Engineer: What surface does the binder cover, and what are the starting sequences?

Analyst: It covers a mostly helical face of a YlxR domain-containing protein from Cyanophyceae, where a tryptophan sits among acidic and basic side chains. The binder is an antibody Fv, numbered sequentially along each chain rather than by an antibody convention. All structures and outcomes here are computed, and none is measured.

Target: MKTNYRRCLSCRRIAPKSEFLRIIRVHPSKTIQLDQGMGRSAYVCPCASCLKTAQHKNRLGRALKVKIPDDIYDQLWERVKNVS

Starting Fv: VH: DVQLQESGPSLVKPSQTLSLTCSVTGDSVTSGKWSWIRKFPGNRLEYMGFVNSSGGTAYNPSLKSRISITRDTSKNQYYLDLNSVTTEDTATYYCANTIKGYWGQGTLVTVSA VL: DIVLTQSPATLSVTPGNSVSLSCRASQSIELQIHWYQQKSHESPRLLIKYGFRRASGIPSRFSGSGSGTDFTLSINSVETEDFGMYFCQQAYVNIDTFGGGTKLEIK

This is the structural model for those sequences.
């Protein structure tokens, strides 16, 4: 697997990390944020089915070893809506 | 707690401009998308348009040439202007942030000669 | 334009029974659907976002299901406070649209 490739937490697709939503548990504060930061990270395809799986089955919480705030899911859902 | 309050005239004459203000407390108009939605007699809801966090707007194509949505970040308000109204524009007008679930109380605007 | 068709137009139910309200989209909107309750002389109240997520403070007897074009709002054990209008809304494109509503009334 190439150096800048990651795997979707939900569908397992492998692609360049820029194709994914990145969720970070920031070290050392353990706060959760999107896109930028240092800490444990998870990657999800920017699509509704993958996001639903990550949330509904708590894959994101398990991968980051923390309870994910509802506000983070609101932000993620805004990222996957079709905006024109 | 977040509150949205519509204000403006309750009666407007045909061909005039309908102007409404939404005052927001408890959240910033620069945070997210802030919309105008109206409810016609007979319970039909119509999404009119929004202003987003960067000041960008989008409008319902059926209203495109008549509608303008603006904001004043220093007053934490956003506005609706609807030009050239007719009696078919009689409705209850709501300001809203639908993703966050915030709605104003609604204001009935009647367009009548 | 994306058309949302809600059915039935009116649904009569005895409190304590369960109901399902339908919303069908004219094209796939994935999970970009929201459900609202509106009682007489009140503003719409957000119930479900993104097809399945209950909004804050919404009782667990409300749930949403479906994806693509066919969506359902379910209310288990309807309470007297649940009577009123229910609307679906698509947020798939920039300009949302609403369904025509379902009136939930006491039988």
């Amino acid at each position: 697997m190439k150096t800048n490739y990651r795997r979707c937490l939900s569908c397992r697709r492998i692609a360049p990390k820029s194709e994914f939503l990145r969720i970070i548990r920031v070290h050392p504060s353990k706060t959760i944020q999107l896109d930028q930061g240092m800490g444990r990270s998870a990657y999800v395809c920017p699509c509704a089915s993958c996001l639903k799986t990550a949330q509904h089955k708590n894959r994101l919480g398990r991968a980051l070893k923390v309870k994910i705030p509802d506000d983070i899911y609101d932000q993620l859902w805004e990222r996957v809506k079709n905006v024109s | 707690d977040v509150q949205l309050q519509e204000s403006g005239p309750s009666l407007v004459k045909p061909s005039q401009t309908l102007s409404l203000t939404c005052s927001v407390t408890g959240d910033s108009v620069t945070s997210g998308k802030w919309s105008w939605i109206r409810k016609f007699p007979g319970n039909r809801l119509e999404y009119m348009g929004f202003v987003n966090s960067s000041g960008g707007t989008a409008y319902n194509p059926s209203l495109k040439s008549r509608i303008s949505i603006t904001r004043d970040t220093s007053k934490n308000q956003y506005y609706l202007d609807l030009n050239s109204v007719t009696t078919e524009d009689t409705a209850t007008y709501y300001c809203a942030n639908t993703i966050k679930g915030y709605w104003g109380q609604g204001t009935l605007v009647t367009v009548s000669a | 334009d994306i058309v949302l068709t809600q059915s039935p137009a009116t649904l009569s139910v005895t409190p304590g029974n369960s109901v399902s309200l339908s919303c069908r989209a004219s094209q796939s909107i994935e999970l970009q659907i929201h459900w609202y309750q509106q009682k007489s002389h009140e503003s719409p109240r957000l119930l479900i976002k993104y097809g399945f997520r209950r909004a804050s403070g919404i009782p667990s007897r409300f749930s949403g299901s479906g994806s693509g074009t066919d969506f359902t709002l379910s209310i288990n054990s309807v309470e007297t406070e649940d009577f009123g209008m229910y609307f679906c809304q698509q947020a798939y494109v920039n300009i949302d649209t609403f369904g025509g509503g379902t009136k939930l009334e006491i039988k």

Each variant is compared with the reference, the best design up to that point.

Engineer: What does light-chain Y50K do?

Analyst: Y50, in CDR-L2, rests against target W77 and hydrogen-bonds to target E78. The variant scores below the reference. It has no reliable modelled placement, so its contacts are unknown. Lysine could in principle pair with an acid, but it probably cannot replace a ring lying against tryptophan.

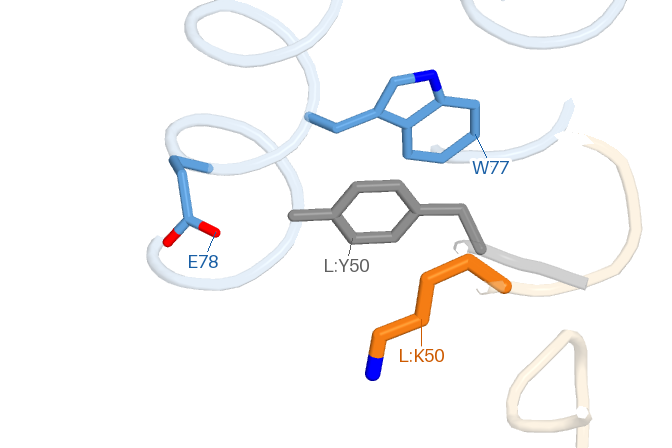
Light-chain Y50K beside target W77 and E78, with the old side chain gray, the new one orange and target residues blue. In every panel, a dashed line is a polar contact in that particular model; the text goes by what most predictions agree on, which may be fewer bonds.

Engineer: And light-chain V93T?

Analyst: V93, in CDR-L3, only grazes target N82. The score is essentially unchanged. Threonine makes no persistent contact, suggesting that a hydroxyl has little to offer at this edge of the interface.

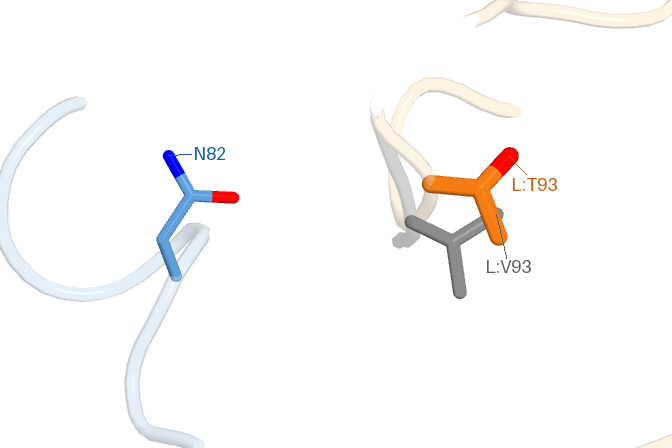
Light-chain V93T near target N82.

Engineer: How does light-chain Q32R fare?

Analyst: Q32, in CDR-L1, lies against target K81. The change is a predicted loss, and the binding arrangement becomes uncertain. Placing a positive charge beside that lysine may be the problem, though there are no dependable contacts to confirm it.

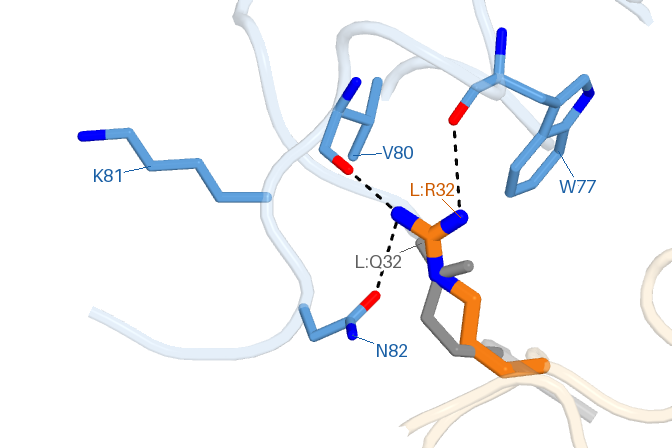
Light-chain Q32R with target W77, V80, K81 and N82.

Engineer: What about light-chain V93I?

Analyst: This enlarges the valine that brushes target N82, and it is predicted to be tolerated, with no clear gain. Isoleucine makes the same glancing contact. Together with the threonine result, that suggests the position contributes little.

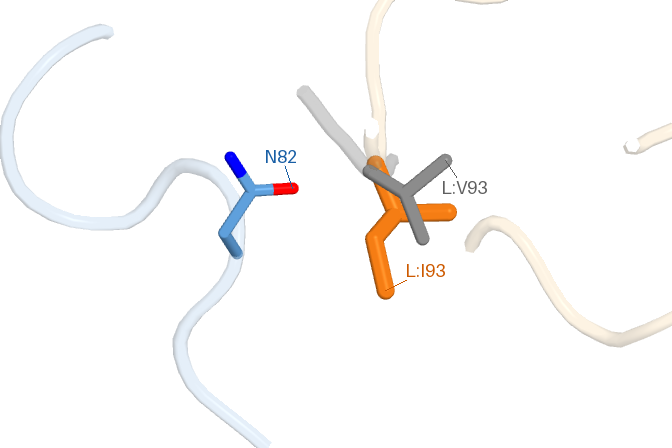
Light-chain V93I near target N82.

Engineer: What happens with light-chain A55S?

Analyst: A55, in CDR-L2, has no lasting contact with the target. The variant scores about level with the reference. Its placement on the target is uncertain, however, so this is weak evidence that serine is harmless. The starting design remains the reference.

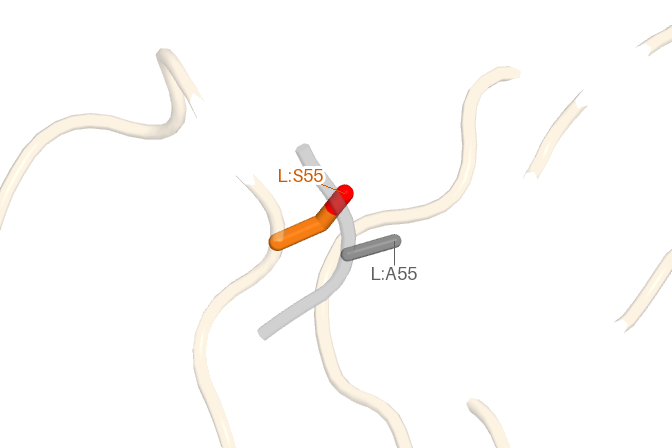
Light-chain A55S, with no target residue close enough to draw.

Engineer: And light-chain Q32Y?

Analyst: The glutamine against target K81 becomes a tyrosine. This is a large predicted gain, and the variant becomes the reference. Y32 packs against both W77 and K81 of the target and hydrogen-bonds to their backbone, while light-chain Y92 also gains contact with K81. A broad ring can cover the tryptophan and the hydrocarbon part of the lysine together, which likely explains the gain.

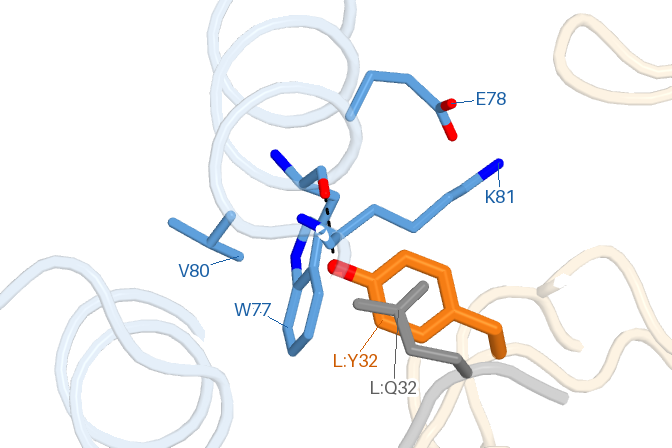
Light-chain Q32Y with target W77, E78, V80 and K81.

Engineer: What does light-chain K49N do?

Analyst: K49 is a framework residue that forms salt bridges with target D70 and D74 in this reference. The variant is inferior by the score. Asparagine holds no steady contact, and other interactions disappear too: heavy-chain I99 with target D74, light-chain Y50 with E78, and light-chain R53 with Q55. The acidic patch seems to need the reach and charge of the lysine, which may also steady its neighbours.

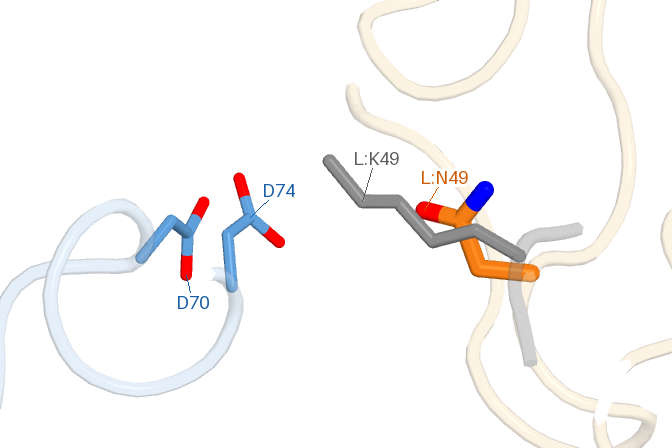
Light-chain K49N with target D70 and D74.

Engineer: What about light-chain E30F and F52T together?

Analyst: E30, in CDR-L1, just brushes target A48, whereas F52, in CDR-L2, nestles against target K52, Q55, H56 and W77. The pair scores far below the reference. Neither new residue keeps a stable contact, the binder shifts, and light-chain L31 comes away from target A48 and K52. Losing the well-packed ring is the likelier cause, but this variant cannot separate the two changes.

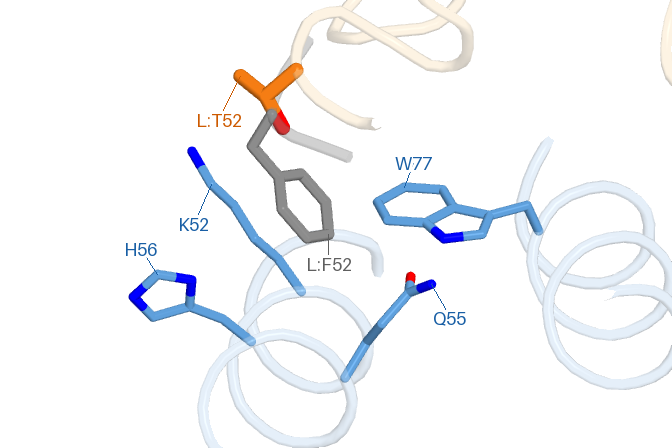
Light-chain F52T with target K52, Q55, H56 and W77.

Engineer: How does light-chain Y32W compare?

Analyst: Y32 supplies packing and backbone hydrogen bonds at target W77 and K81. The change is neutral by the score, so tyrosine stays. Tryptophan loses those hydrogen bonds but spreads over target A48, W77, V80 and K81. Elsewhere, light-chain K49, Y50 and R53 lose their polar links to target D70, E78 and D74, respectively. Wider packing may offset these losses, suggesting that a large ring matters more here than the hydroxyl.

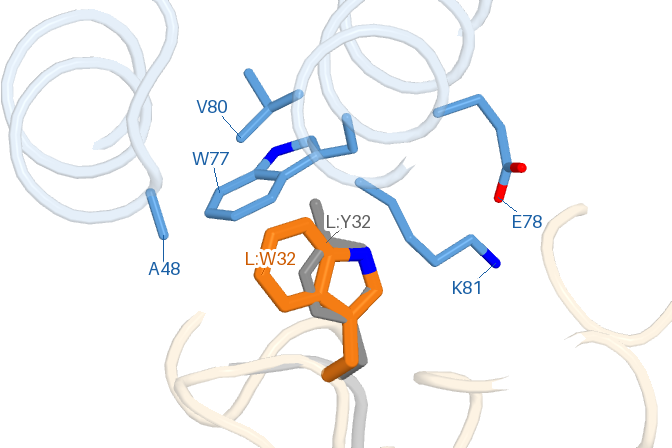
Light-chain Y32W with target A48, W77, E78, V80 and K81.

Engineer: And light-chain R53K?

Analyst: R53, in CDR-L2, leans on target Q55 and forms salt bridges with D70 and D74. The variant is superior by the score and takes over as the reference. Yet K53 only skims Q55, without either bridge. Light-chain Y50 switches its hydrogen bond from target E78 to D74, and light-chain K49 loses its bridge to D70. Removing arginine may free D74 for the tyrosine, but the contacts do not really explain the improvement.

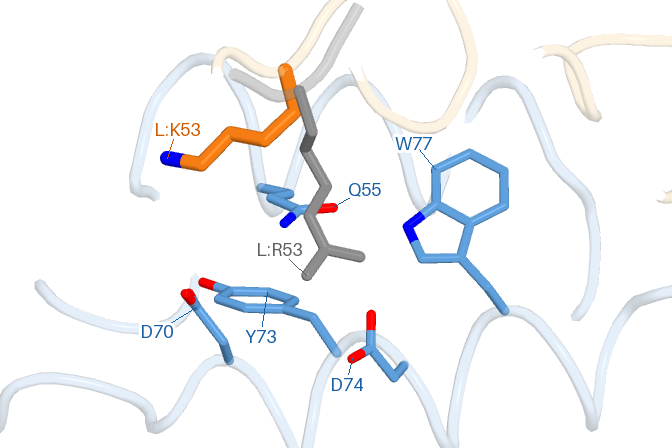
Light-chain R53K with target Q55, D70, Y73, D74 and W77.

Engineer: What happens when heavy-chain K100R is combined with light-chain Y92G?

Analyst: K100, in CDR-H3, has no consistent target contact. Y92, in CDR-L3, packs against target K81 and N82 and hydrogen-bonds to N82 through both backbone and side chain. The combination is predicted to be advantageous, and both changes enter the reference. R100 forms a salt bridge with target D71, and heavy-chain K33 gains one with E78, while G92 retains only a faint touch on K81. The new charge pairs may outweigh the lost tyrosine contacts, but neither change is tested alone, so neither can take the credit.

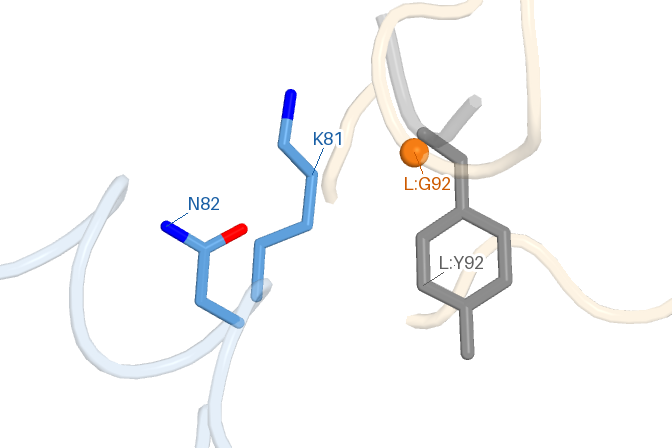
Light-chain Y92G with target K81 and N82.

Engineer: What about light-chain Y50L?

Analyst: Y50 now hydrogen-bonds to target D74 while resting on W77. Replacing it brings a large predicted loss. Leucine still touches W77 but cannot form the hydrogen bond. Since lysine also scores poorly here, the site appears to favor a ring and a polar tip in the same side chain.

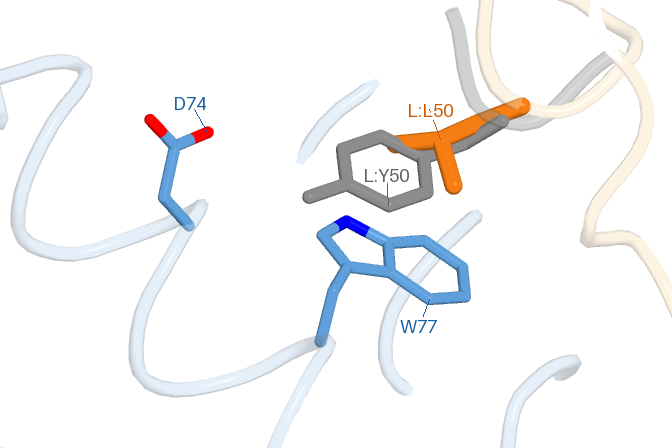
Light-chain Y50L with target D74 and W77.

Engineer: And light-chain L31F with Y32G?

Analyst: L31, in CDR-L1, fits against target A48, K52 and W77, next to Y32 with its hold on W77 and K81. This variant is far inferior by the score, and no trustworthy binding arrangement emerges. Glycine removes the whole tyrosine side chain, which could be enough to explain the result. Phenylalanine might also crowd the site, but its own effect is unknown.

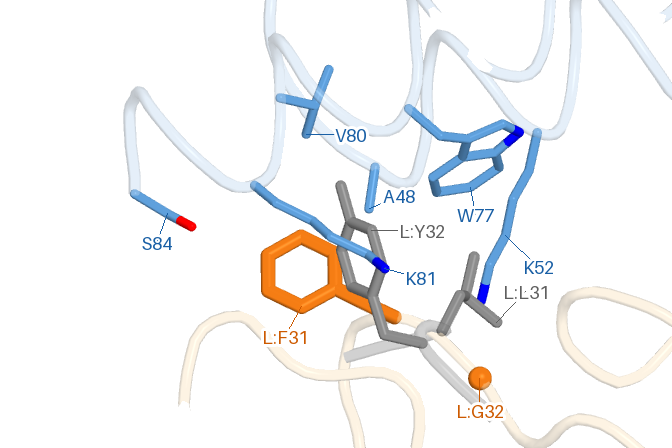
Light-chain L31F and Y32G with target A48, K52, W77, V80, K81 and S84.

Engineer: What does light-chain F52L do?

Analyst: It replaces the ring that sits against target K52, Q55, H56 and W77, and it is predicted to be severely damaging. Of those partners, leucine keeps only K52. The heavy-chain K33 bridge to target E78 and the light-chain Y50 hydrogen bond to D74 also go. Hydrophobicity alone seems insufficient, and the flat ring probably helps seat the wider interface.

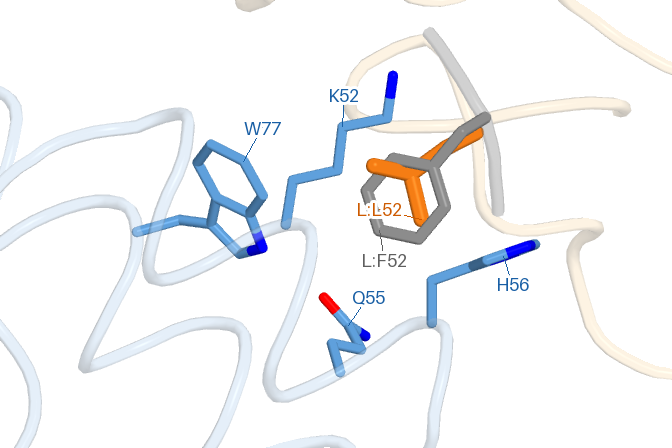
Light-chain F52L with target K52, Q55, H56 and W77.

Engineer: How about light-chain F52Y?

Analyst: This adds a hydroxyl to the same ring, the one bordered by target K52, Q55, H56 and W77. It scores below the reference, though by less than leucine does. Tyrosine keeps K52 and H56 and hydrogen-bonds to Q55, but no longer packs on W77. Accommodating the hydroxyl may draw the ring away from the tryptophan, at a cost the new bond does not repay.

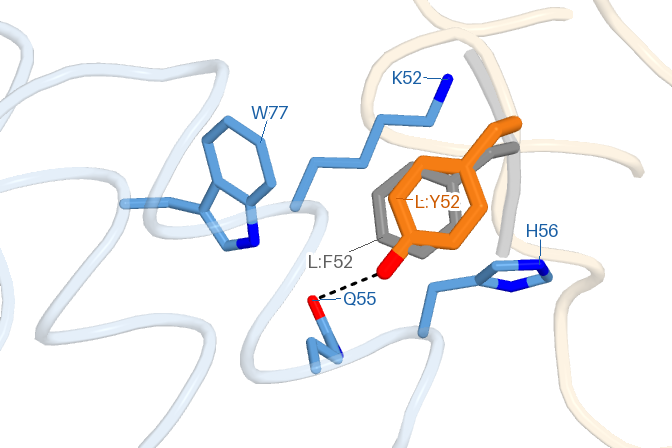
Light-chain F52Y with target K52, Q55, H56 and W77.

Engineer: And light-chain Y32S?

Analyst: Y32 covers target W77 and K81 and bonds to their backbone. With serine there, the score falls far below the reference. S32 scarcely reaches K81 and loses W77 altogether. It still has a hydroxyl, but apparently lacks the length to place it and the surface to pack.

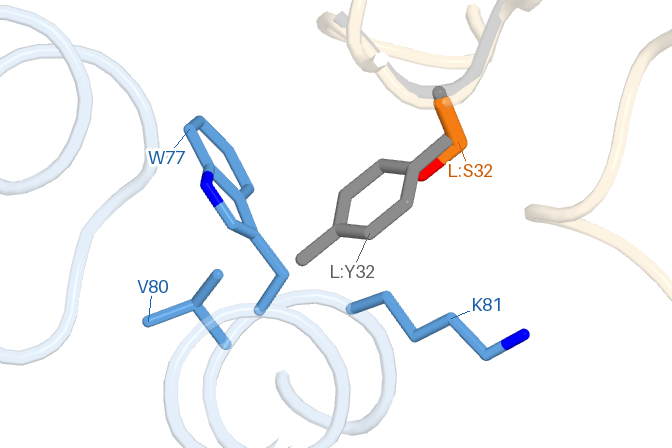
Light-chain Y32S with target W77, V80 and K81.

Engineer: Which design is best overall?

Analyst: The one carrying light-chain Q32Y, R53K and Y92G with heavy-chain K100R. It scores far above the start, and its interface is predicted with confidence.

Final Fv: VH: DVQLQESGPSLVKPSQTLSLTCSVTGDSVTSGKWSWIRKFPGNRLEYMGFVNSSGGTAYNPSLKSRISITRDTSKNQYYLDLNSVTTEDTATYYCANTIRGYWGQGTLVTVSA VL: DIVLTQSPATLSVTPGNSVSLSCRASQSIELYIHWYQQKSHESPRLLIKYGFKRASGIPSRFSGSGSGTDFTLSINSVETEDFGMYFCQQAGVNIDTFGGGTKLEIK

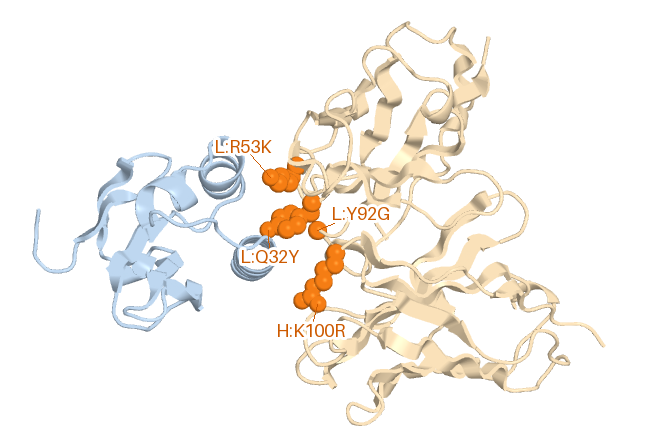
The final complex, with the target pale blue, the binder pale orange and side chains that differ from the start as orange spheres.

Engineer: So what does this target want from a binder?

Analyst: The predictions favor close packing around target W77, supplied by light-chain L31, Y32, Y50 and F52. Light-chain position 32 needs a large aromatic, either tyrosine or tryptophan, spanning target W77 and K81. Position 50 does best with tyrosine, which also reaches an acid, and position 52 with phenylalanine.

They also favor positive charges facing the target's acids: light-chain K49 at D74 and, with less direct evidence, heavy-chain R100 at D71 and K33 at E78. More salt bridges do not guarantee a gain, since lysine scores above arginine at light-chain position 53. Light-chain position 93 seems to matter little.

The changes to avoid, all in the light chain, are serine or arginine at 32, asparagine at 49, removal of the ring at 50 or 52, and an added hydroxyl at 52.